# Nanobody designs against a Gulosibacter ArsR/SmtB family transcription factor

Target sequence: MSNSPALPSPARRGSGFAWPGRVGDEAISADAAAALADALAIVADTARIRILSLLASHDPRPMTVTELTEALGCSQATVSHHLKLLVAAEVVTVERAGNWRLYRPDADALGRLIASVSTHD

Starting nanobody, numbered sequentially like the target: QVQLVESGGGLVQPGGSLRLSCAASGFTFSEYDMYWVRQAPGKGPEWLSHMFDIANKVKYTDSVKGRFTISRDNAKNTLYLQMNSLKPDDTAVYYCVAENWDNPEDTYWGQGTQVTVSS

Backbone model:
């Protein structure tokens, strides 16, 4: 799990589509819009925002599920589910150390996702 | 009883192709994250590809990206790894792994299938 294809950068794909408050050549396609909506929906969750903030505050040291569980006061199953969604959306990375999974934020990927709907470059 | 049985390994020349299969039983196949992991002699395990049970997402490590393709057939409870453009560095035992992220103790490994890439 050390490497995976990153989400396409909005700057590489997304700087070309028209959006309120920024220049674009053409409207977003239906497929690109669906992918963008899925990624944004994953981030738009109270618990997942809290996880991203906790990871960022702990960076550059990664966090385990146990540490996140203690910080959030949620069950391990709930935290693991949120982390899987964040990893799938490529805004969190996971590294394996023996039987443990170590989680880090991917600030560049998150920044690219948010920039796709930002009114300013 | 949970079982994962890999097959399709063998000896192949550099540049060749193989397709690995992993037959799964004893659990609800569609509800697990599935992986291919390889271990070369004297090295630690390398997690090559991850097929998420949600989000319709597949990820690959850089060393195999563009050459290997993971796929799953839920009707047959079978995971596949299509390996193209094989290199001597791909020589390893290849394992199918099923993982439940909600309960890490529900992680199952197959017995492995040997792939040898040699001229």
């Amino acid at each position: 799990m050390s490497n995976s294809p990153a989400l396409p950068s909005p700057a590489r794909r997304g700087s070309g589509f028209a959006w309120p408050g920024r220049v674009g050549d053409e409207a977003i396609s239906a497929d690109a819009a669906a992918a963008l909506a899925d990624a944004l929906a994953i981030v738009a969750d109270t618990a997942r925002i809290r996880i991203l903030s906790l990871l960022a505050s702990h960076d550059p040291r990664p966090m385990t599920v146990t540490e996140l569980t203690e910080a959030l006061g949620c069950s391990q199953a709930t935290v693991s589910h949120h982390l899987k969604l964040l990893v799938a959306a490529e805004v969190v990375t996971v590294e394996r150390a023996g039987n443990w999974r170590l989680y880090r934020p991917d600030a560049d990927a998150l920044g690219r996702l948010i920039a796709s709907v930002s009114t300013h470059d | 009883q949970v079982q994962l049985v890999e097959s399709g390994g063998g000896l192949v020349q550099p540049g060749g192709s193989l397709r690995l299969s992993c037959a799964a039983s004893g659990f609800t196949f569609s509800e697990y994250d599935m992986y291919w992991v390889r271990q070369a002699p004297g090295k630690g395990p390398e997690w090559l590809s991850h097929m998420f049970d949600i989000a319709n997402k597949v990820k690959y490590t850089d060393s195999v990206k563009g050459r290997f393709t993971i796929s799953r057939d839920n009707a047959k409870n079978t995971l596949y790894l299509q390996m193209n453009s094989l290199k001597p560095d791909d020589t390893a035992v290849y394992y199918c792994v099923a993982e439940n992220w909600d309960n890490p103790e529900d992680t199952y490994w197959g017995q492995g299938t040997q792939v040898t890439v040699s001229s």

All structures and all gains, losses or neutral effects described here are computed, not measured.

## Design 1: I54→L + K57→R

In the binder's CDR2, I54 packs against target K84 and L85, and K57 forms a salt bridge with target E90. The pair of edits is predicted to be deleterious, so the starting sequence remains the working design. The variant has no reliable pose. Hydrophobicity and charge are preserved, so side-chain shape may matter at one or both sites.

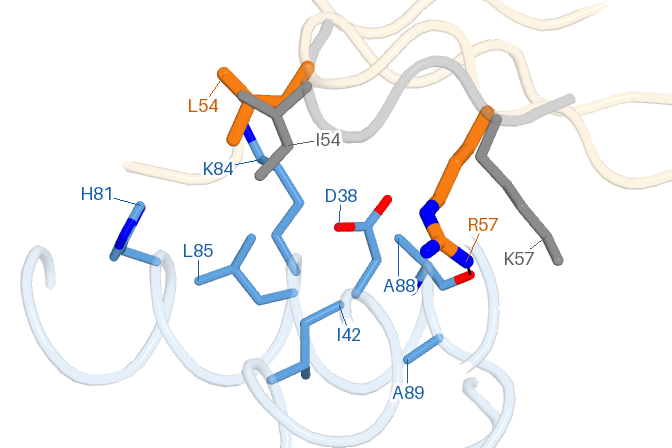
I54→L and K57→R near target K84, L85 and A88, with old side chains gray, new ones orange and target residues blue. Each close-up shows one of several predicted models, with close polar atoms joined by dashes; the text goes by what most predictions agree on, which may be fewer bonds.

## Design 2: E99→Y + D102→T

Both edits fall in CDR3, where E99 pairs with target R96 and R101, and D102 rests on target A77. Computed binding goes down sharply, and the edits are dropped. The model cannot place this variant with confidence. Tyrosine cannot form salt bridges with the arginines, a plausible cause, although the threonine also removes a negative charge.

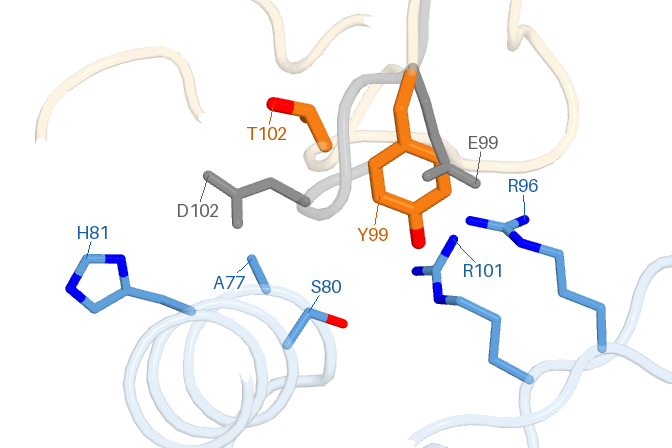
E99→Y and D102→T laid onto the earlier pose, with target A77, S80, R96 and R101.

## Design 3: D102→E + P104→D

Binder D102 packs on target A77, while P104, further along CDR3, only grazes target Q76 and R101. This design is predicted to bind more tightly and becomes the working design. E102 keeps the contact with A77, and D104 gains a salt bridge to target R101. The added charge pairing is the likeliest explanation, but neither edit is tested alone.

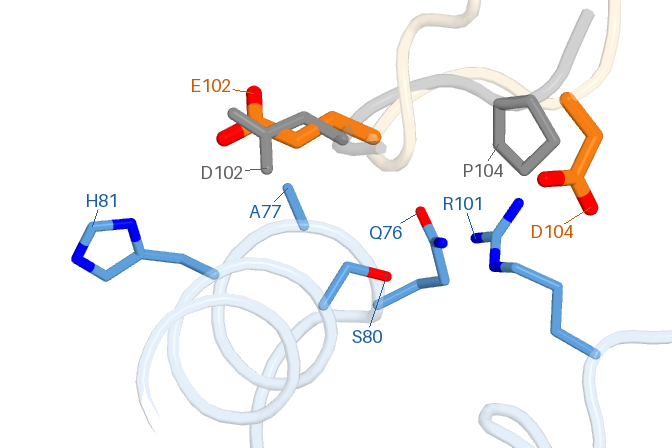
D102→E and P104→D beside target Q76, A77 and R101.

## Design 4: D33→Y + E99→Y

D33 in CDR1 packs against target K84 and forms a salt bridge with it, and binder E99 bridges to target R96 and R101. By the model, the variant is far less likely to bind, and it is set aside. No dependable pose emerges. Bulky neutral rings probably make poor substitutes for carboxylates facing this basic surface.

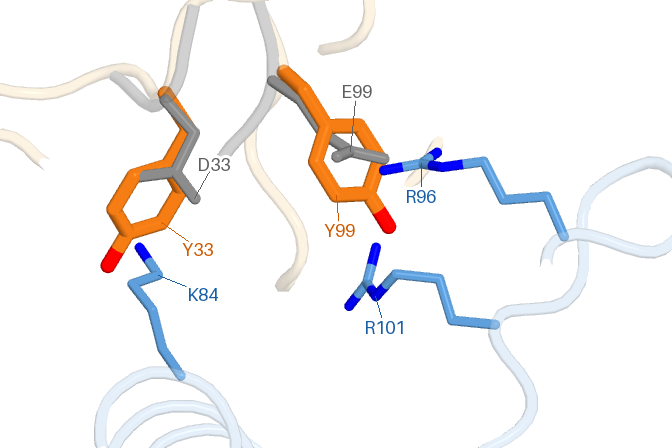
D33→Y and E99→Y laid onto the earlier pose, with target K84, R96 and R101.

## Design 5: D33→E + E102→D + N103→Y

Binder D33 pairs with target K84, E102 lies against target A77, and N103 in CDR3 has no consistent partner. Computed binding goes up substantially, and all three edits enter the working design.

The pose shifts. E33 keeps the K84 salt bridge. The restored D102 still packs on A77 and now hydrogen-bonds to target S80, with a backbone hydrogen bond to target Q76. Binder Y103 and N100 each gain a backbone hydrogen bond to target R101. In CDR2, D53 now packs on K84 and I54 on target H81, while binder W101 loses its backbone hydrogen bond to S80. The gain probably reflects a better seating of the loops as a whole and cannot be assigned to one edit.

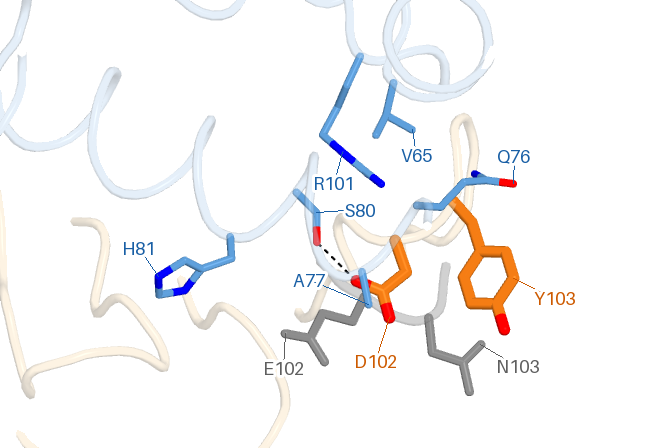
E102→D and N103→Y with target Q76, A77, S80 and R101.

## Design 6: F52→E + D53→G + N56→D

In CDR2, F52 covers target K84, V87 and A88, D53 forms a salt bridge with K84, and N56 makes no lasting contact. The combination is expected to hurt considerably and is not kept. Its pose is uncertain. Glutamate likely suits the nonpolar V87 and A88 patch poorly, and glycine leaves position 53 without a side chain to meet K84.

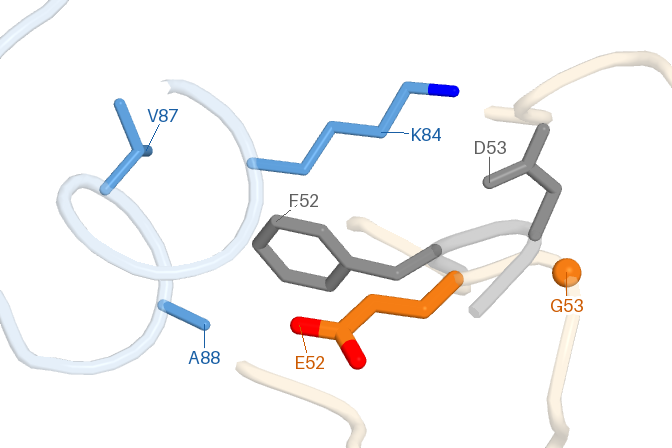
F52→E and D53→G laid onto the earlier pose, with target K84, V87 and A88.

## Design 7: Y103→T + D104→E + T107→L

These CDR3 residues all hydrogen-bond to target R101: Y103 through a backbone interaction, D104 backbone to backbone, and T107 as well. In the working pose, D104 also packs on target T64 and W100 and hydrogen-bonds to target T66 and the backbone of V65 and T66. The variant is predicted to bind much more weakly, leaving the working design unchanged.

The binder shifts, with T103 making no stable contact, E104 turning to target Q76 and L107 packing on target R96. Binder D102 gains a salt bridge to target K84, but E33 and F52 stop packing on that lysine, and Y35 loses its hydrogen bond to R96. Losing the network around R101 seems to unseat the other loops too.

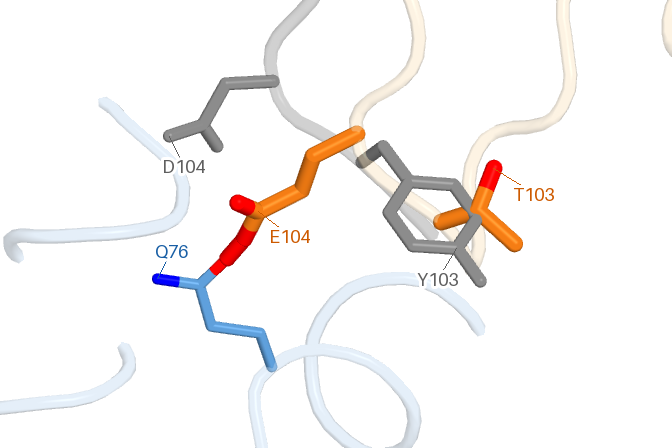
Y103→T and D104→E near target Q76, with the old binder laid onto the new pose.

## Design 8: D53→R + W101→R

Binder D53 pairs with target K84. W101, in CDR3, nestles among target L83, K84, V87, V94, R101 and Y103. These edits are predicted to be strongly deleterious and are discarded. The model finds no convincing complex. Both bring positive charge toward basic target residues, and the second also takes a large ring out of a largely nonpolar pocket.

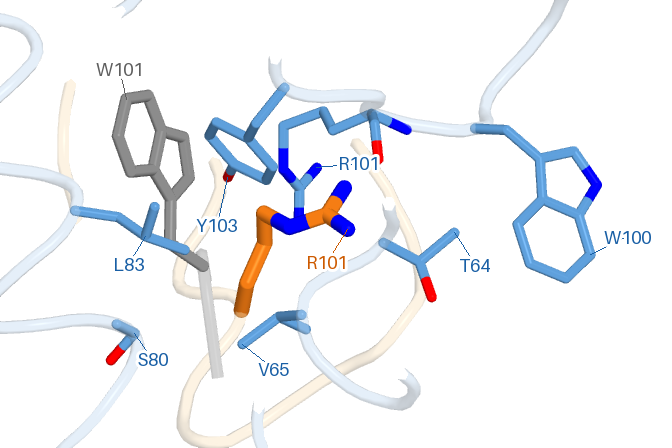
W101→R laid onto the earlier pose, with target L83, R101 and Y103.

## Design 9: D53→G + D102→T

Binder D53 contacts target K84, while D102 sits on target A77 and hydrogen-bonds to target Q76 and S80. Computed binding falls steeply, so the working design stands. There is no trustworthy pose to inspect. Glycine cannot reach K84, and neutral, branched threonine may not reproduce the aspartate's bond to S80; either could be responsible.

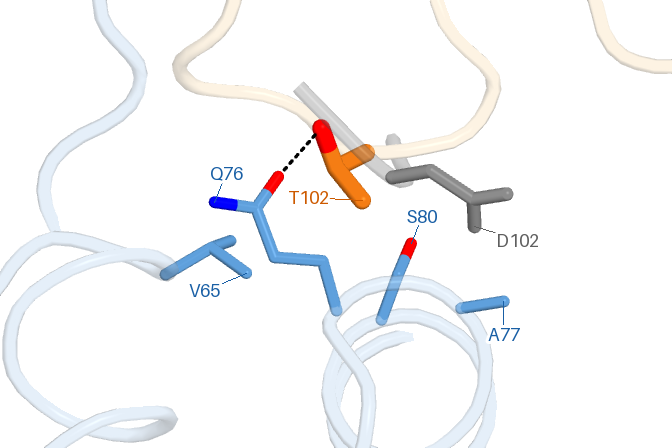
D102→T beside target Q76, A77 and S80.

## Design 10: Y35→V + D53→N

Y35 in CDR1 hydrogen-bonds to target R96, and binder D53 packs and forms a salt bridge with target K84. The result is more likely to bind, by the model, and is adopted as the working design.

V35 only brushes R96, and N53 hydrogen-bonds to K84. In CDR3, D106 gains a backbone hydrogen bond to target R101, and T107 now packs on target N99 and hydrogen-bonds to its backbone. The edited sites themselves lose interactions and so do not explain the gain, which may come from CDR3 settling closer.

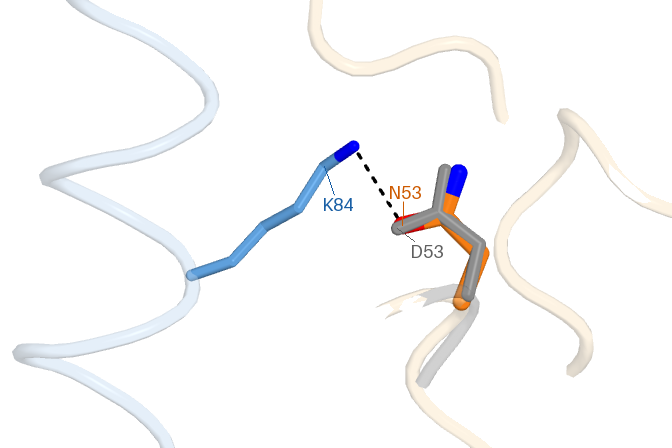
D53→N beside target K84.

## Design 11: Y103→M + D106→G

Binder Y103 and D106 each make a backbone hydrogen bond to target R101. Replacing them is expected to hurt badly, and both stay as they were. The variant cannot be placed reliably. Backbone bonds could in principle survive these edits, so the contacts offer no direct explanation, though glycine's flexibility or the missing ring may alter the loop's shape.

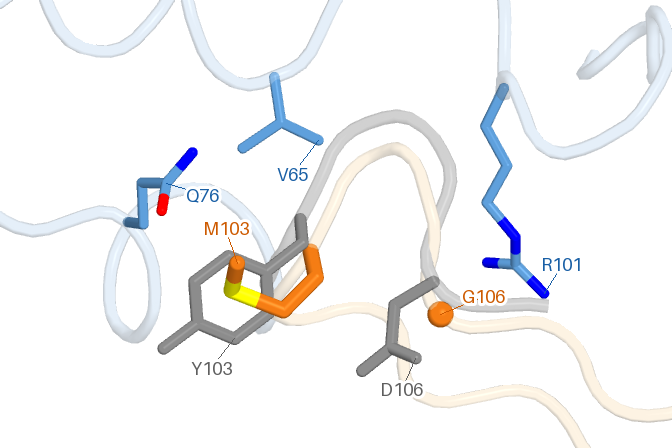
Y103→M and D106→G with target V65, Q76 and R101.

## Design 12: V58→I + D102→Y + D104→P

V58 in CDR2 has no regular target contact. Binder D102 engages target Q76, A77 and S80, and D104 links target T64, V65, T66, W100 and R101. The model makes this design much less likely to bind, and it is not carried forward. No clear pose results. Tyrosine may crowd the helix at A77, while proline has neither a carboxylate nor a backbone NH for hydrogen bonding.

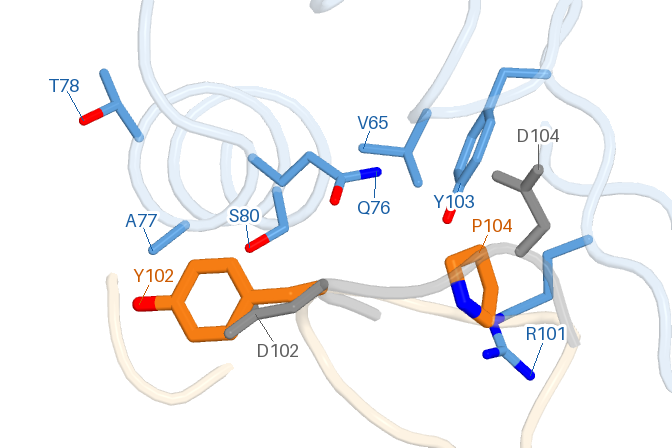
D102→Y and D104→P laid onto the earlier pose, with target V65, Q76, A77, S80 and R101.

## Design 13: D104→I + E105→V

Binder D104 hydrogen-bonds to target V65, T66 and R101. Its neighbour E105 packs on target N99 and W100 and hydrogen-bonds to W100. A large drop in computed binding follows, and the working design keeps both acids. The binding geometry is unresolved. Branched hydrocarbon side chains accept no hydrogen bonds, which probably makes them a poor match for this polar edge.

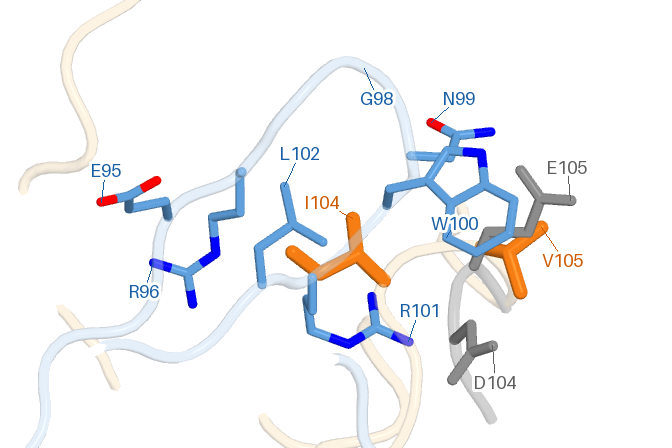
D104→I and E105→V laid onto the earlier pose, with target N99, W100 and R101.

## Design 14: F52→W + N53→Q

Binder F52 lies across target K84, V87 and A88, and N53 hydrogen-bonds to K84. With both enlarged, the nanobody is predicted to bind far more weakly, and the edits are left behind. It lacks a credible pose. Each edit preserves chemical class, suggesting that this part of the target helix leaves little spare room.

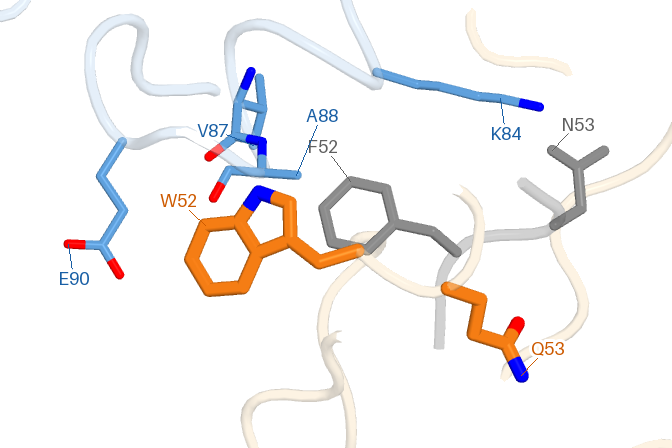
F52→W and N53→Q with target K84, V87 and A88.

## Design 15: F52→Y + N53→S + D104→R

Binder F52 and N53 meet the target helix around K84, while D104 bonds to target V65, T66 and R101. The set is predicted to be highly deleterious and is not retained. The model settles on no firm pose. Arginine at 104 would put positive charge beside target R101, but the added hydroxyl at 52 or the shorter reach at 53 could also contribute.

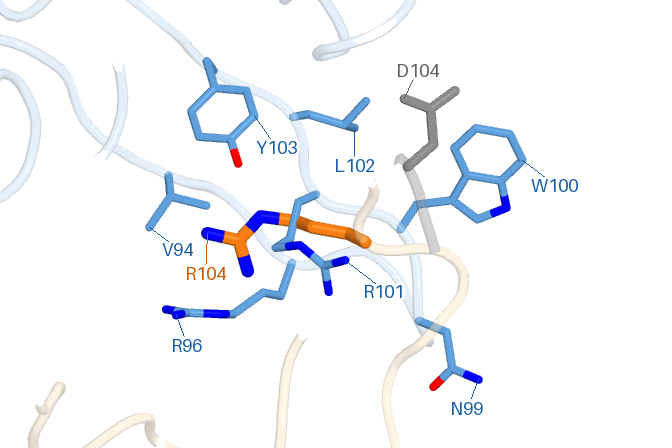
D104→R laid onto the earlier pose, with target N99, W100 and R101.

## Design 16: I54→N + E105→K

Binder I54 packs against target K84 and L85, and E105 contacts target N99 and W100. Computed binding goes down markedly, and the working design is unchanged. Again the pose is indeterminate. Asparagine likely gives up nonpolar packing on L85, and lysine reverses a charge next to the loop that leads into target R101.

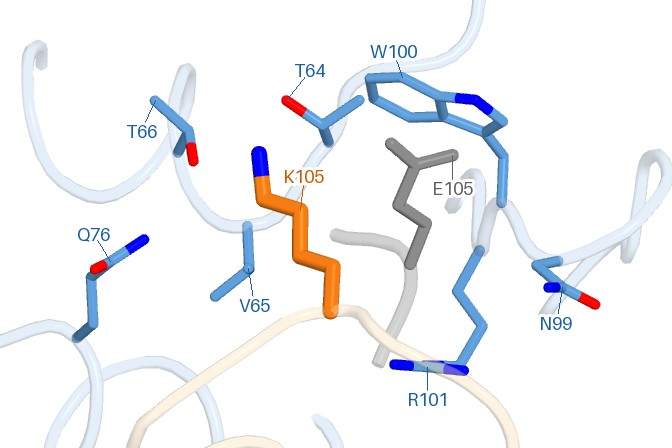
E105→K laid onto the earlier pose, with target N99, W100 and R101.

## The final design

The best overall is design 10: QVQLVESGGGLVQPGGSLRLSCAASGFTFSEYEMVWVRQAPGKGPEWLSHMFNIANKVKYTDSVKGRFTISRDNAKNTLYLQMNSLKPDDTAVYYCVAENWDYDEDTYWGQGTQVTVSS

It differs from the start by D33→E + Y35→V + D53→N + N103→Y + P104→D. It is predicted to bind much more tightly, with a confidently modelled interface.

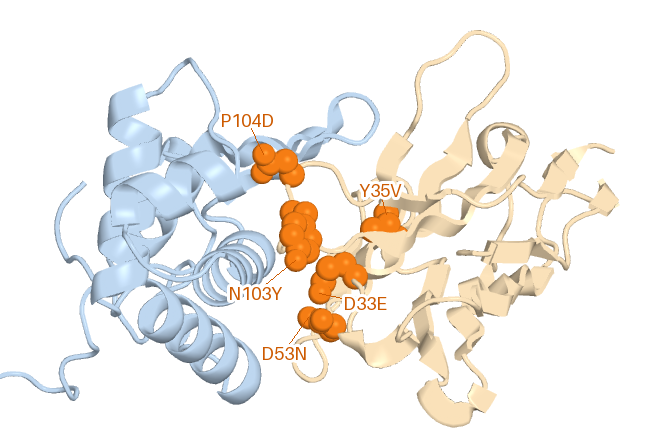
The final complex, with the target pale blue, the binder pale orange and side chains that differ from the start as orange spheres.

## What this target wants

The predictions favor a nonpolar core surrounded by acidic and polar groups. Binder W101 fills the pocket lined by target L83, V87, V94 and Y103, while binder F52 and I54 cover the helix from target K84 to A88. Target K84 is best met by an acid at binder position 33 and a compact polar residue at 53, which need not be charged. Target R96 and R101 pair with an acid at binder position 99, and binder position 35 can be small and nonpolar.

The rest of CDR3 supplies a hydrogen-bond network. The favored residues are aspartate at 102 for target S80, tyrosine at 103, aspartate at 104 for target V65 and T66, and E105, D106 and T107 along target N99 to R101.

The predictions argue against adding positive charge near the target's basic residues, replacing the CDR3 acids with nonpolar side chains, and assuming that conservative swaps in CDR2 are harmless. Because every design combines edits, these preferences are firmer for groups of positions than for any single residue.